The starting design was an antibody Fv directed at the probable transcriptional regulatory protein YedW.

Target sequence: MIVIKTRQPDPELEQKIRMLLEREHIEAEQISIDSWEKLVLPGLTLDGMTHEVSCNGRKVSLTRLEFDLLLMLASHEGQIFSKEELFRAVWGQNCDDTLKVVANTVSNLRKKLAGCGSLIRTTHGGYAFVSQKENDPA

Starting design: VH: QVQLQESGPGLVKPSETLSLTCTVSGFRIFDSFLHWVRQAPGKGLEWLGVIYNARRAEYNTPFTSRLTISVDTSKNQFSLKLSSVTAADTAVYYCARLEGGSIFHWGQGTLVTVSS VL: EIVLTQSPDFQSVTPKEKVTITCRASQSVGNKLHWYQQKPDQSPKLLIKHASTLASGIPSRFSGSGSGTDFTLTINSLEAEDAATYYCQQLSFFSSTFGQGTKLEIK

Structure prediction before any mutation:
């Protein structure tokens, strides 16, 4: 098995590599190509290129804003973001009056994430992401 | 191992564009907060800006009209361009990475001199 | 813009003495205040994060305190290697400023 990690997806890359290996008379039955634009956490995967999310192996369909919000939080585990900070980072604007949209988006995101929704924590300063716990040691 | 390394021309003529590249390793750019900071000879540190989520940049107010920070994820690089430079832009330029709410990883810095 | 004013600008100190450097912010920054050490011809090095948390690999003689607008960096029992310039920094996700710096020299 050959494992290749790329910084960007190339849908033709596997075929190009198979043709090169054939030309050089090298046999490989499996080629795996991983993108560096994936955030992989315990039980949660976010693909920065496709905007696909997986929670415990289950694909989750998110809007672009929900994905960007999740990415912001999950990229900075334990960091508290205020509603104003999240609005600026995800919506790209300063906002005095639309902080309800952040809370509504978090609520919808939690619902769509189901079992992974509890990883987004409400705190006194805003919201934070906390990784899934490993099993406690005996 | 997290590493950052600045590169680019050490001499730039007045009125031209200063262009620097930071090459990184040991982390992914697409989910990082990446900063540029400079220091004129004998002076203090001056924050220039940040790029995050590979596409959103924020700049220090005096630089908003002249400064562009950009990313090339395929090369694992992010860049600074500062237009219309003068002698006041002579400085050591650092690239840096946020970790845990503070800037922990710094490049070695590169001196750029603006002179005729 | 948040302005950080450090005091003193310069201090000449004797080894083994206690050193105190202050940083005052023009408006509250909560605990988002960090301290850096910079030796000649070197990159800045994080000492204290979030006002009071010692950064990885930093000797315990360094400590930080304060919140809101008034912050202090303390070096207990100064060593010769601590001769450097020290900066406070306020840092949000979208903006930052540095204090003007405090230079420490060894007598």
């Amino acid at each position: 098995m050959i494992v290749i990690k790329t910084r960007q997806p190339d849908p033709e890359l596997e075929q190009k590599i198979r043709m090169l290996l054939e030309r050089e008379h090298i046999e490989a039955e499996q080629i795996s190509i991983d993108s560096w634009e994936k955030l992989v956490l315990p039980g949660l995967t976010l693909d920065g290129m496709t905007h696909e999310v997986s929670c415990n192996g289950r694909k989750v369909s998110l809007t672009r804003l929900e994905f960007d919000l999740l990415l912001m939080l999950a990229s900075h585990e334990g960091q508290i973001f205020s509603k104003e900070e999240l609005f600026r980072a995800v919506w790209g604007q300063n906002c005095d009056d639309t902080l309800k949209v952040v809370a509504n988006t978090v609520s919808n995101l939690r619902k769509k994430l189901a079992g992974c929704g509890s990883l987004i924590r409400t705190t006194h300063g805003g919201y934070a992401f906390v990784s899934q716990k490993e099993n406690d040691p005996a | 191992q997290v590493q950052l390394q600045e590169s680019g021309p050490g001499l730039v003529k007045p009125s031209e564009t200063l262009s620097l590249t930071c090459t990184v390793s040991g982390f992914r750019i697409f989910d990082s907060f990446l900063h540029w900071v400079r220091q004129a000879p004998g002076k203090g540190l001056e924050w220039l800006g940040v790029i995050y989520n590979a596409r959103r940049a924020e700049y220090n107010t005096p630089f908003t009209s002249r400064l562009t920070i950009s990313v090339d994820t395929s090369k694992n690089q992010f860049s600074l361009k500062l237009s219309s430079v003068t002698a006041a832009d002579t400085a050591v330029y650092y690239c840096a990475r946020l970790e845990g709410g503070s800037i922990f990883h710094w490049g070695q810095g590169t001196l750029v001199t603006v002179s005729s | 813009e948040i302005v950080l004013t450090q005091s003193p600008d310069f201090q000449s100190v004797t080894p083994k003495e206690k050193v105190t450097i202050t940083c005052r912010a023009s408006q509250s920054v909560g605990n988002k205040l960090h301290w850096y050490q910079q030796k000649p011809d070197q990159s800045p090095k994080l000492l204290i994060k979030h006002a009071s948390t010692l950064a990885s690999g930093i000797p315990s003689r360094f400590s930080g305190s304060g919140s809101g607008t008034d912050f202090t960096l303390t070096i207990n029992s100064l060593e010769a290697e601590d001769a450097a310039t020290y900066y406070c920094q306020q840092l949000s996700f979208f903006s930052s400023t540095f204090g003007q710096g405090t230079k420490l020299e060894i007598k």

All structures and effects were computed rather than measured, with each outcome resting on how a structure prediction model scored the interface. Numbering is sequential along each chain, and binder residues are marked VH or VL.

In CDR-H1, VH F30 lay among target W36, E37, K38, G48 and L71. CDR-H2 rested VH Y52 on target A89, while VH R55 and VH E58 formed salt bridges with target D68 and R88, respectively. In CDR-L3, VL F93 and VL F94 covered target Q79, F81, E85, R88 and A89. This was the first working design.

## Variant 1: VH F30I

Isoleucine replaced the ring lying between target W36–K38, G48 and L71. Predicted affinity decreased sharply, and the start was retained. No reliable pose emerged, but a shorter, branched side chain may have filled this site poorly.

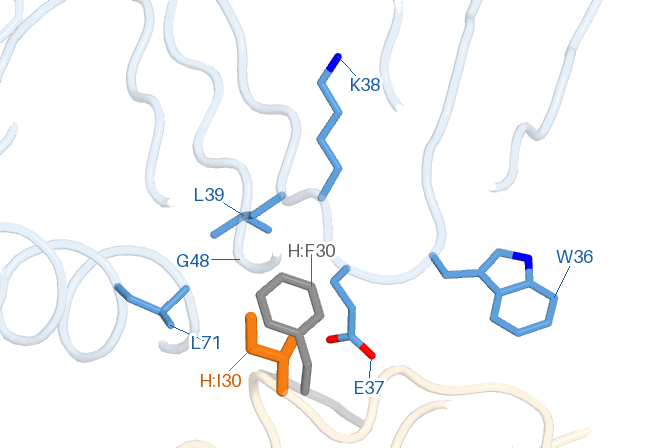
VH F30I near target W36, K38 and L71, with the old side chain gray, the new one orange and target residues blue. These views use one predicted model apiece and draw its polar contacts as dashes; some don't hold up in repeat predictions, and the text doesn't count them.

## Variant 2: VH N53F

VH N53 only grazed target M72. With phenylalanine there, the variant ranked higher and became the working design. The ring reached target D68, L71, M72 and A89, probably burying helical surface that the small, polar amide had left uncovered.

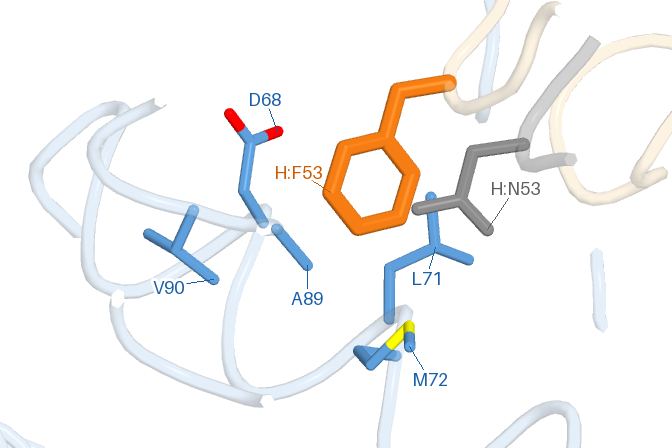
VH N53F with target D68, L71, M72 and A89.

## Variant 3: VH R28K

This mutation kept the charge of an arginine resting on target W36 and L39. It was predicted to be harmful and was dropped. The pose moved, and lysine lay against target K38, hydrogen bonding to its backbone. Arginine's flat guanidinium group may have suited the original surface better.

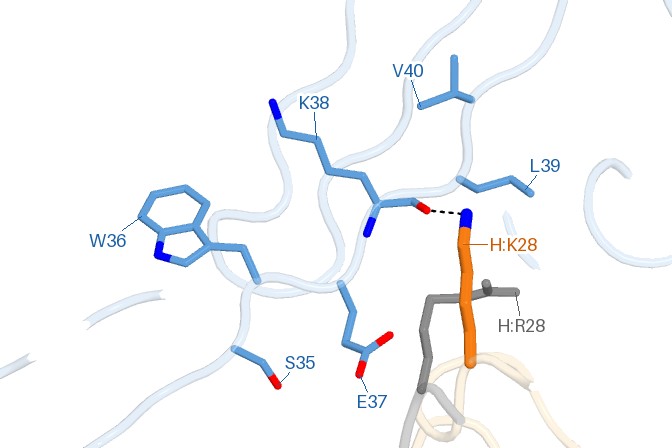
VH R28K beside target W36, K38 and L39.

## Variant 4: VL F93T + VL F94E

VL F93 had touched target H76, Q79 and F81, and VL F94 had touched target E85, R88 and A89. By the model, the double variant was far less likely to bind, and it was discarded. It could not be placed with confidence. Loss of either ring, or a new acid near target E85, could have been responsible.

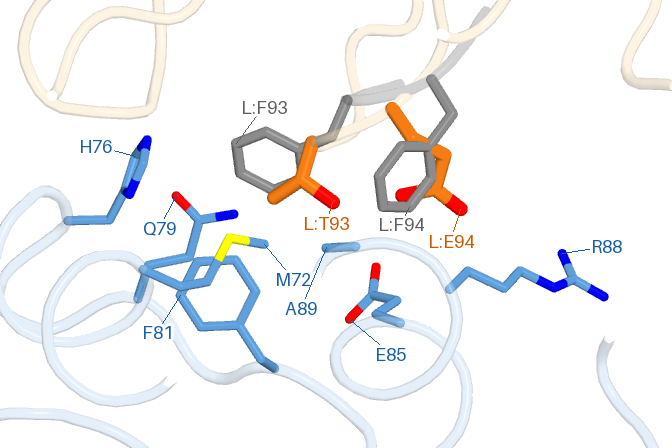
VL F93T + VL F94E with target H76, F81, E85 and R88.

## Variant 5: VH F30I + VL F93W

VH F30 now contacted target E37–L39, G48 and L71, while VL F93 met target H76, Q79 and F81. Changing both ranked far lower, and neither mutation was kept. The pose was again uncertain. VH F30I had behaved similarly alone, so the result said little about the tryptophan.

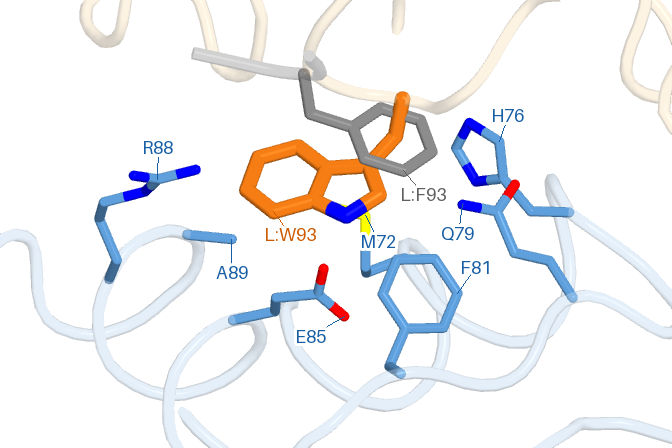
VL F93W near target M72, H76, Q79 and F81.

## Variant 6: VH Y52W

Tryptophan replaced a tyrosine that leaned on target A89. Predicted affinity increased greatly, and the mutation joined VH N53F in the working design. Tryptophan kept that contact and added a hydrogen bond to the target A89 backbone, while VH R55 came against target R64. The indole probably helped by combining a broad face with a well-placed donor.

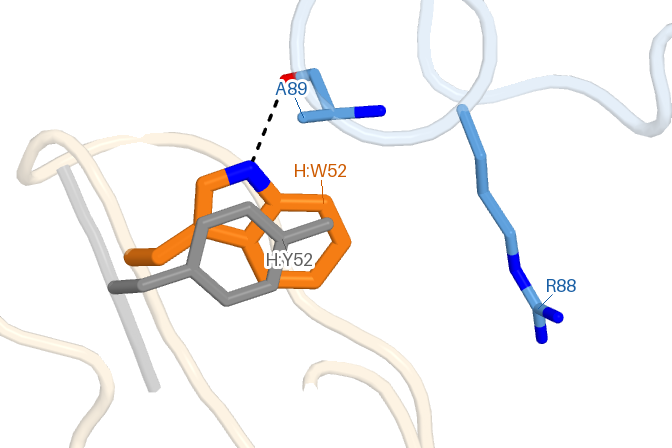
VH Y52W beside target R88 and A89.

## Variant 7: VL F94I

VL F94 spanned target E85, R88 and A89. The isoleucine variant was inferior by the score and was set aside. Isoleucine reached only target R88, although VH R56 gained a salt bridge with target D68. Hydrophobicity alone apparently could not replace the ring's reach along the helix.

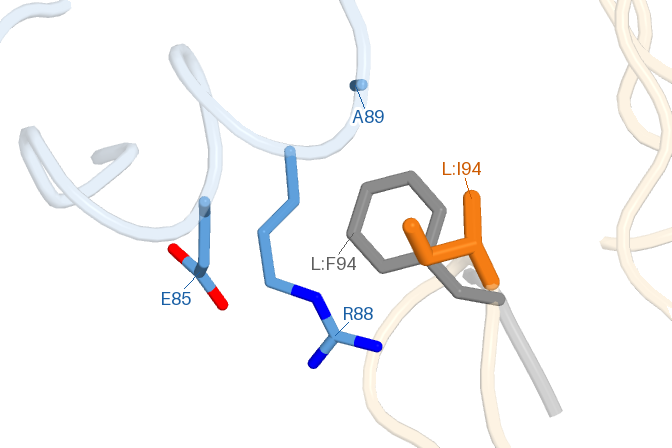
VL F94I with target E85, R88 and A89.

## Variant 8: VL F94A

Alanine removed the same ring from target E85, R88 and A89. This variant ranked far lower and was rejected. The methyl group merely brushed target R88, and new contacts from VL F93 to target E85 and A89 did not compensate. The order of phenylalanine, isoleucine and alanine suggested that covered area mattered here.

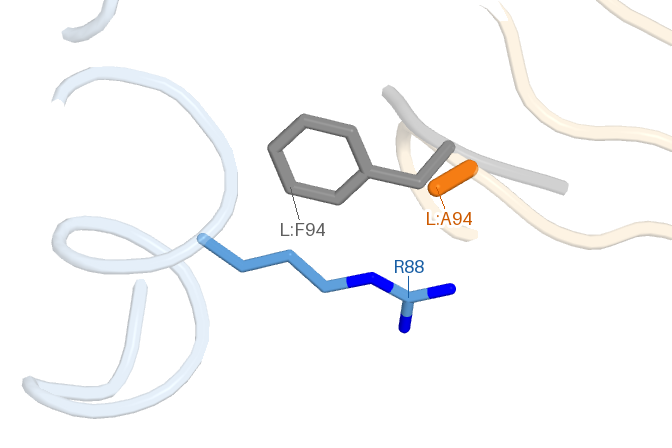
VL F94A near target R88, with the old binder overlaid on the new pose.

## Variant 9: VH F30Y + VH R56S

One mutation added a hydroxyl to the ring near target G48 and L71. The other shortened an arginine that lay along target V90–G92 and hydrogen bonded to the backbone there. The pair was predicted to be very harmful and was not retained. In an altered pose, tyrosine traded the ring's packing for a hydrogen bond to target D68, and serine found no consistent partner. Either loss could have contributed.

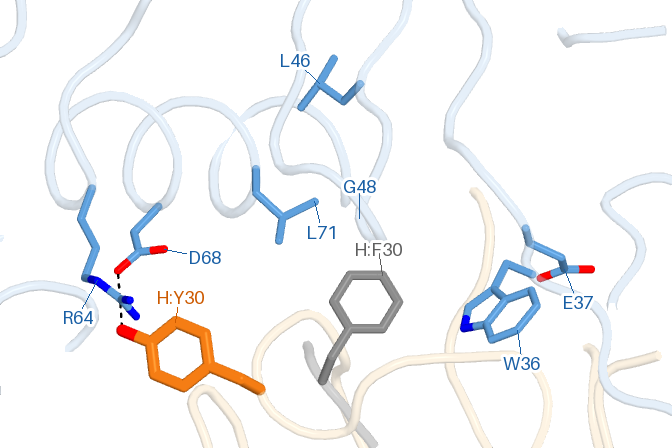
VH F30Y with target G48, D68 and L71.

## Variant 10: VH R28W + VH F30N

VH R28 had rested on target W36 and L39, and VH F30 on target E37–L39, G48 and L71. Predicted affinity decreased steeply, leaving the working design unchanged. The binder moved, tryptophan met target G48, asparagine held no lasting contact, and VH R55 lost its salt bridge with target D68. A ring at VH 28 seemingly could not stand in for one at VH 30, though the two effects were not separated.

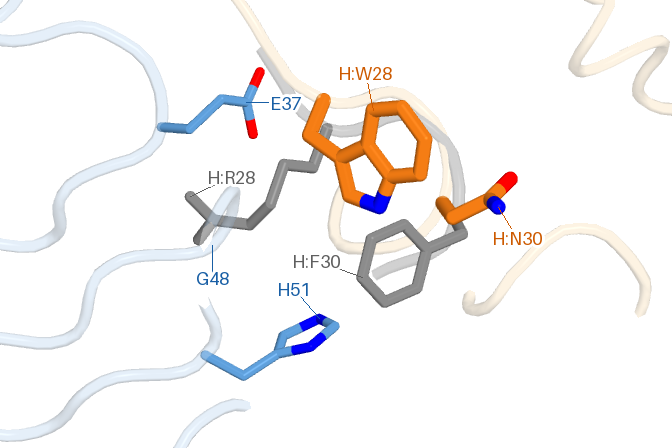
VH R28W + VH F30N near target E37, G48 and H51, with the old binder overlaid on the new pose.

## Variant 11: VH F53N

This reversion removed the ring from target D68, L71 and M72. The variant ranked lower, so phenylalanine stayed. Asparagine only skimmed target L71, M72 and A89, suggesting that the ring's packing still counted alongside VH W52.

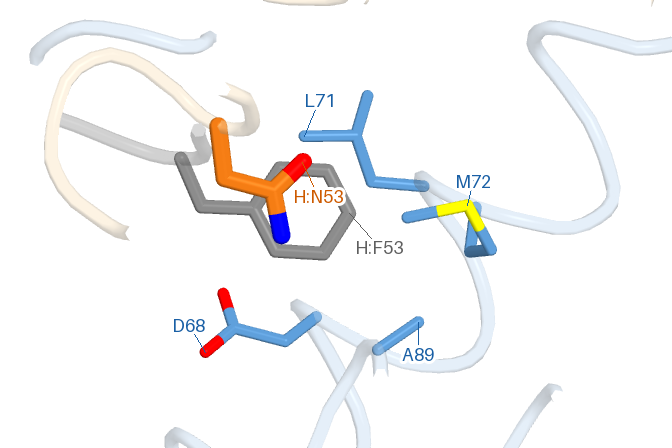
VH F53N with target D68, L71, M72 and A89.

## Variant 12: VH F53P

Proline replaced the same ring on target D68, L71 and M72. The result was far inferior by the score and was discarded. Of those contacts only target L71 remained, and VH D31 and VH R55 also lost contacts. Beyond removing surface, proline may have strained CDR-H2.

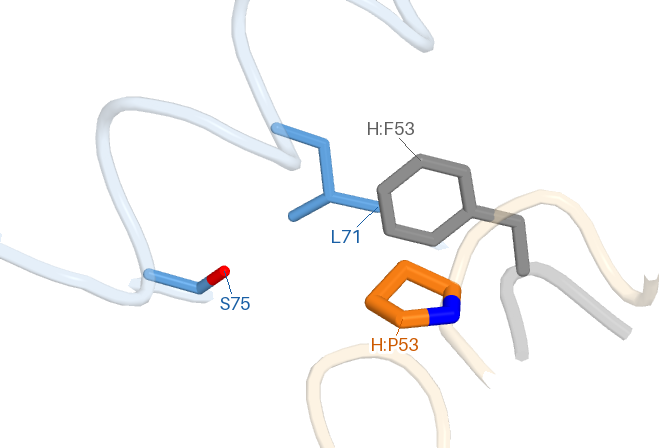
VH F53P near target L71 and S75, with the old binder overlaid on the new pose.

## Variant 13: VH F30P

Here proline replaced the ring contacting target E37–L39, G48 and L71. By the model, the variant was less likely to bind, and it was dropped. Proline made no stable contact, and the binder settled with VH R28 on target G48 and M49. The vacated site was the likely cost, though the contacts did not clearly explain why the penalty was milder than with isoleucine.

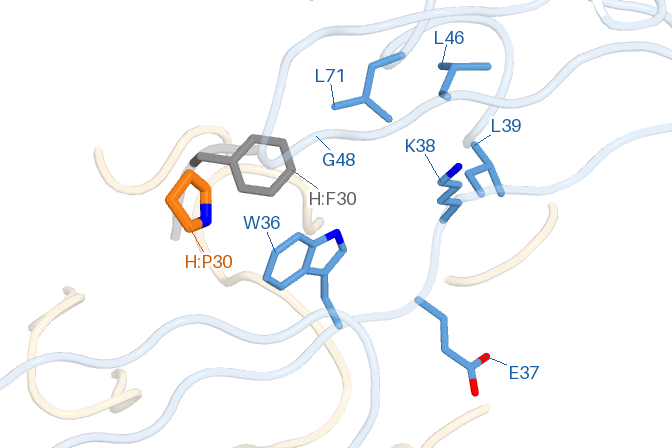
VH F30P among target E37, L39, G48 and L71.

## Variant 14: VH F27L

VH F27 made only glancing contact with target W36. Leucine was predicted to be harmless, ranking about level, and was not carried forward. It touched target W36 just as lightly, so this ring probably added little to the interface.

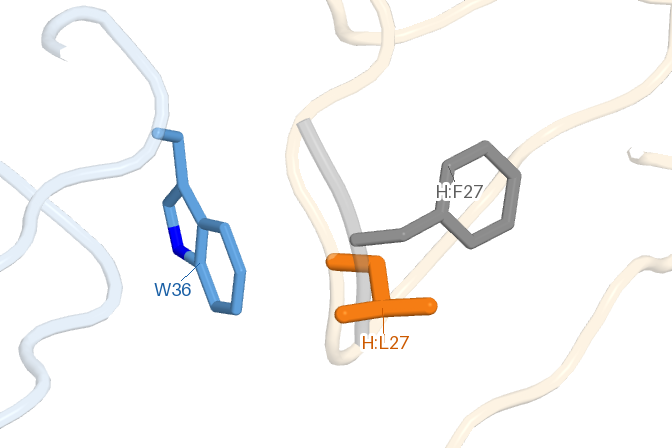
VH F27L beside target W36.

## Variant 15: VH F30H

Histidine put a different aromatic ring at the position touching target E37–L39, G48 and L71. Predicted affinity decreased greatly, and phenylalanine was kept. The pose changed, leaving histidine without a steady partner. Its smaller, more polar ring presumably suited the site poorly.

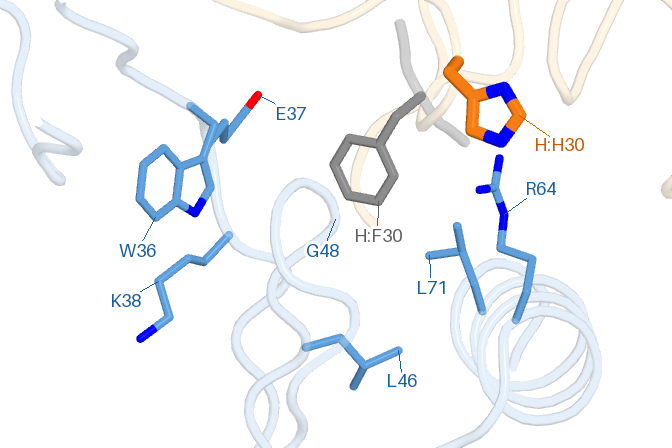
VH F30H with target W36, E37, G48 and L71.

## Variant 16: VH I29M + VL F93W

VH I29 had no regular target contact, while VL F93 lay on target M72, H76 and F81. The variant ranked higher and became the working design. Methionine lightly touched target W36, and tryptophan kept the old ring's partners while adding target Q79. Broader aromatic coverage was a plausible reason, but neither mutation was tested alone.

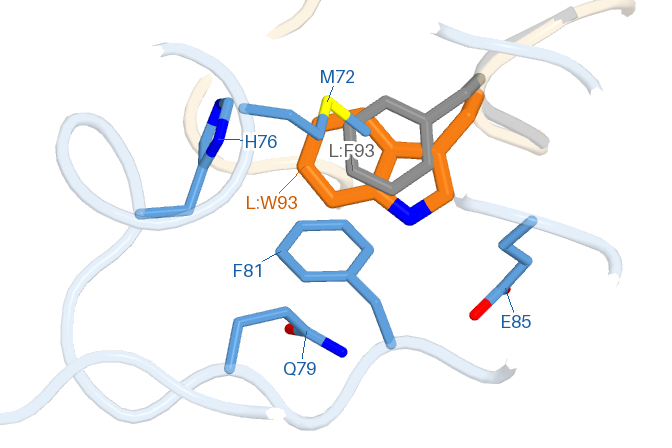
VL F93W with target M72, H76, Q79 and F81.

## The resulting design

The best design carried VH I29M + VH Y52W + VH N53F + VL F93W. It ranked far higher than the start, and its interface was predicted with confidence.

Final sequence: VH: QVQLQESGPGLVKPSETLSLTCTVSGFRMFDSFLHWVRQAPGKGLEWLGVIWFARRAEYNTPFTSRLTISVDTSKNQFSLKLSSVTAADTAVYYCARLEGGSIFHWGQGTLVTVSS VL: EIVLTQSPDFQSVTPKEKVTITCRASQSVGNKLHWYQQKPDQSPKLLIKHASTLASGIPSRFSGSGSGTDFTLTINSLEAEDAATYYCQQLSWFSSTFGQGTKLEIK

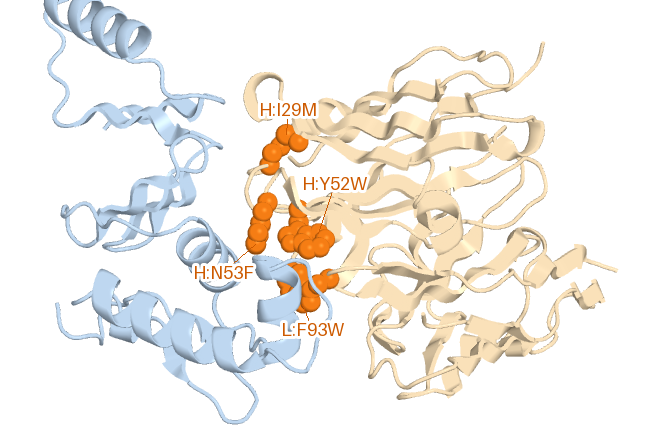
The final complex, with the target pale blue, the binder pale orange and side chains that differ from the start as orange spheres.

Against this target, the predictions favored large aromatic side chains at the main contacts. These were phenylalanine at VH 30 between target E37–L39 and L71, phenylalanine at VH 53 on target L71 and M72, tryptophan at VH 52 bonding to the target A89 backbone, and phenylalanine at VL 94 across target E85, R88 and A89. Tryptophan at VL 93 and methionine at VH 29 were favored as a pair, and arginine was preferred to lysine at VH 28. The salt bridges of VH R55 and VH E58 and the backbone hydrogen bonds made by VH R56 were present in the best design but never tested alone.

The predictions disfavored smaller or more polar residues at VH 53 and VL 94, and proline at VH 30 or VH 53. Most consistently, they disfavored every variant that replaced VH F30.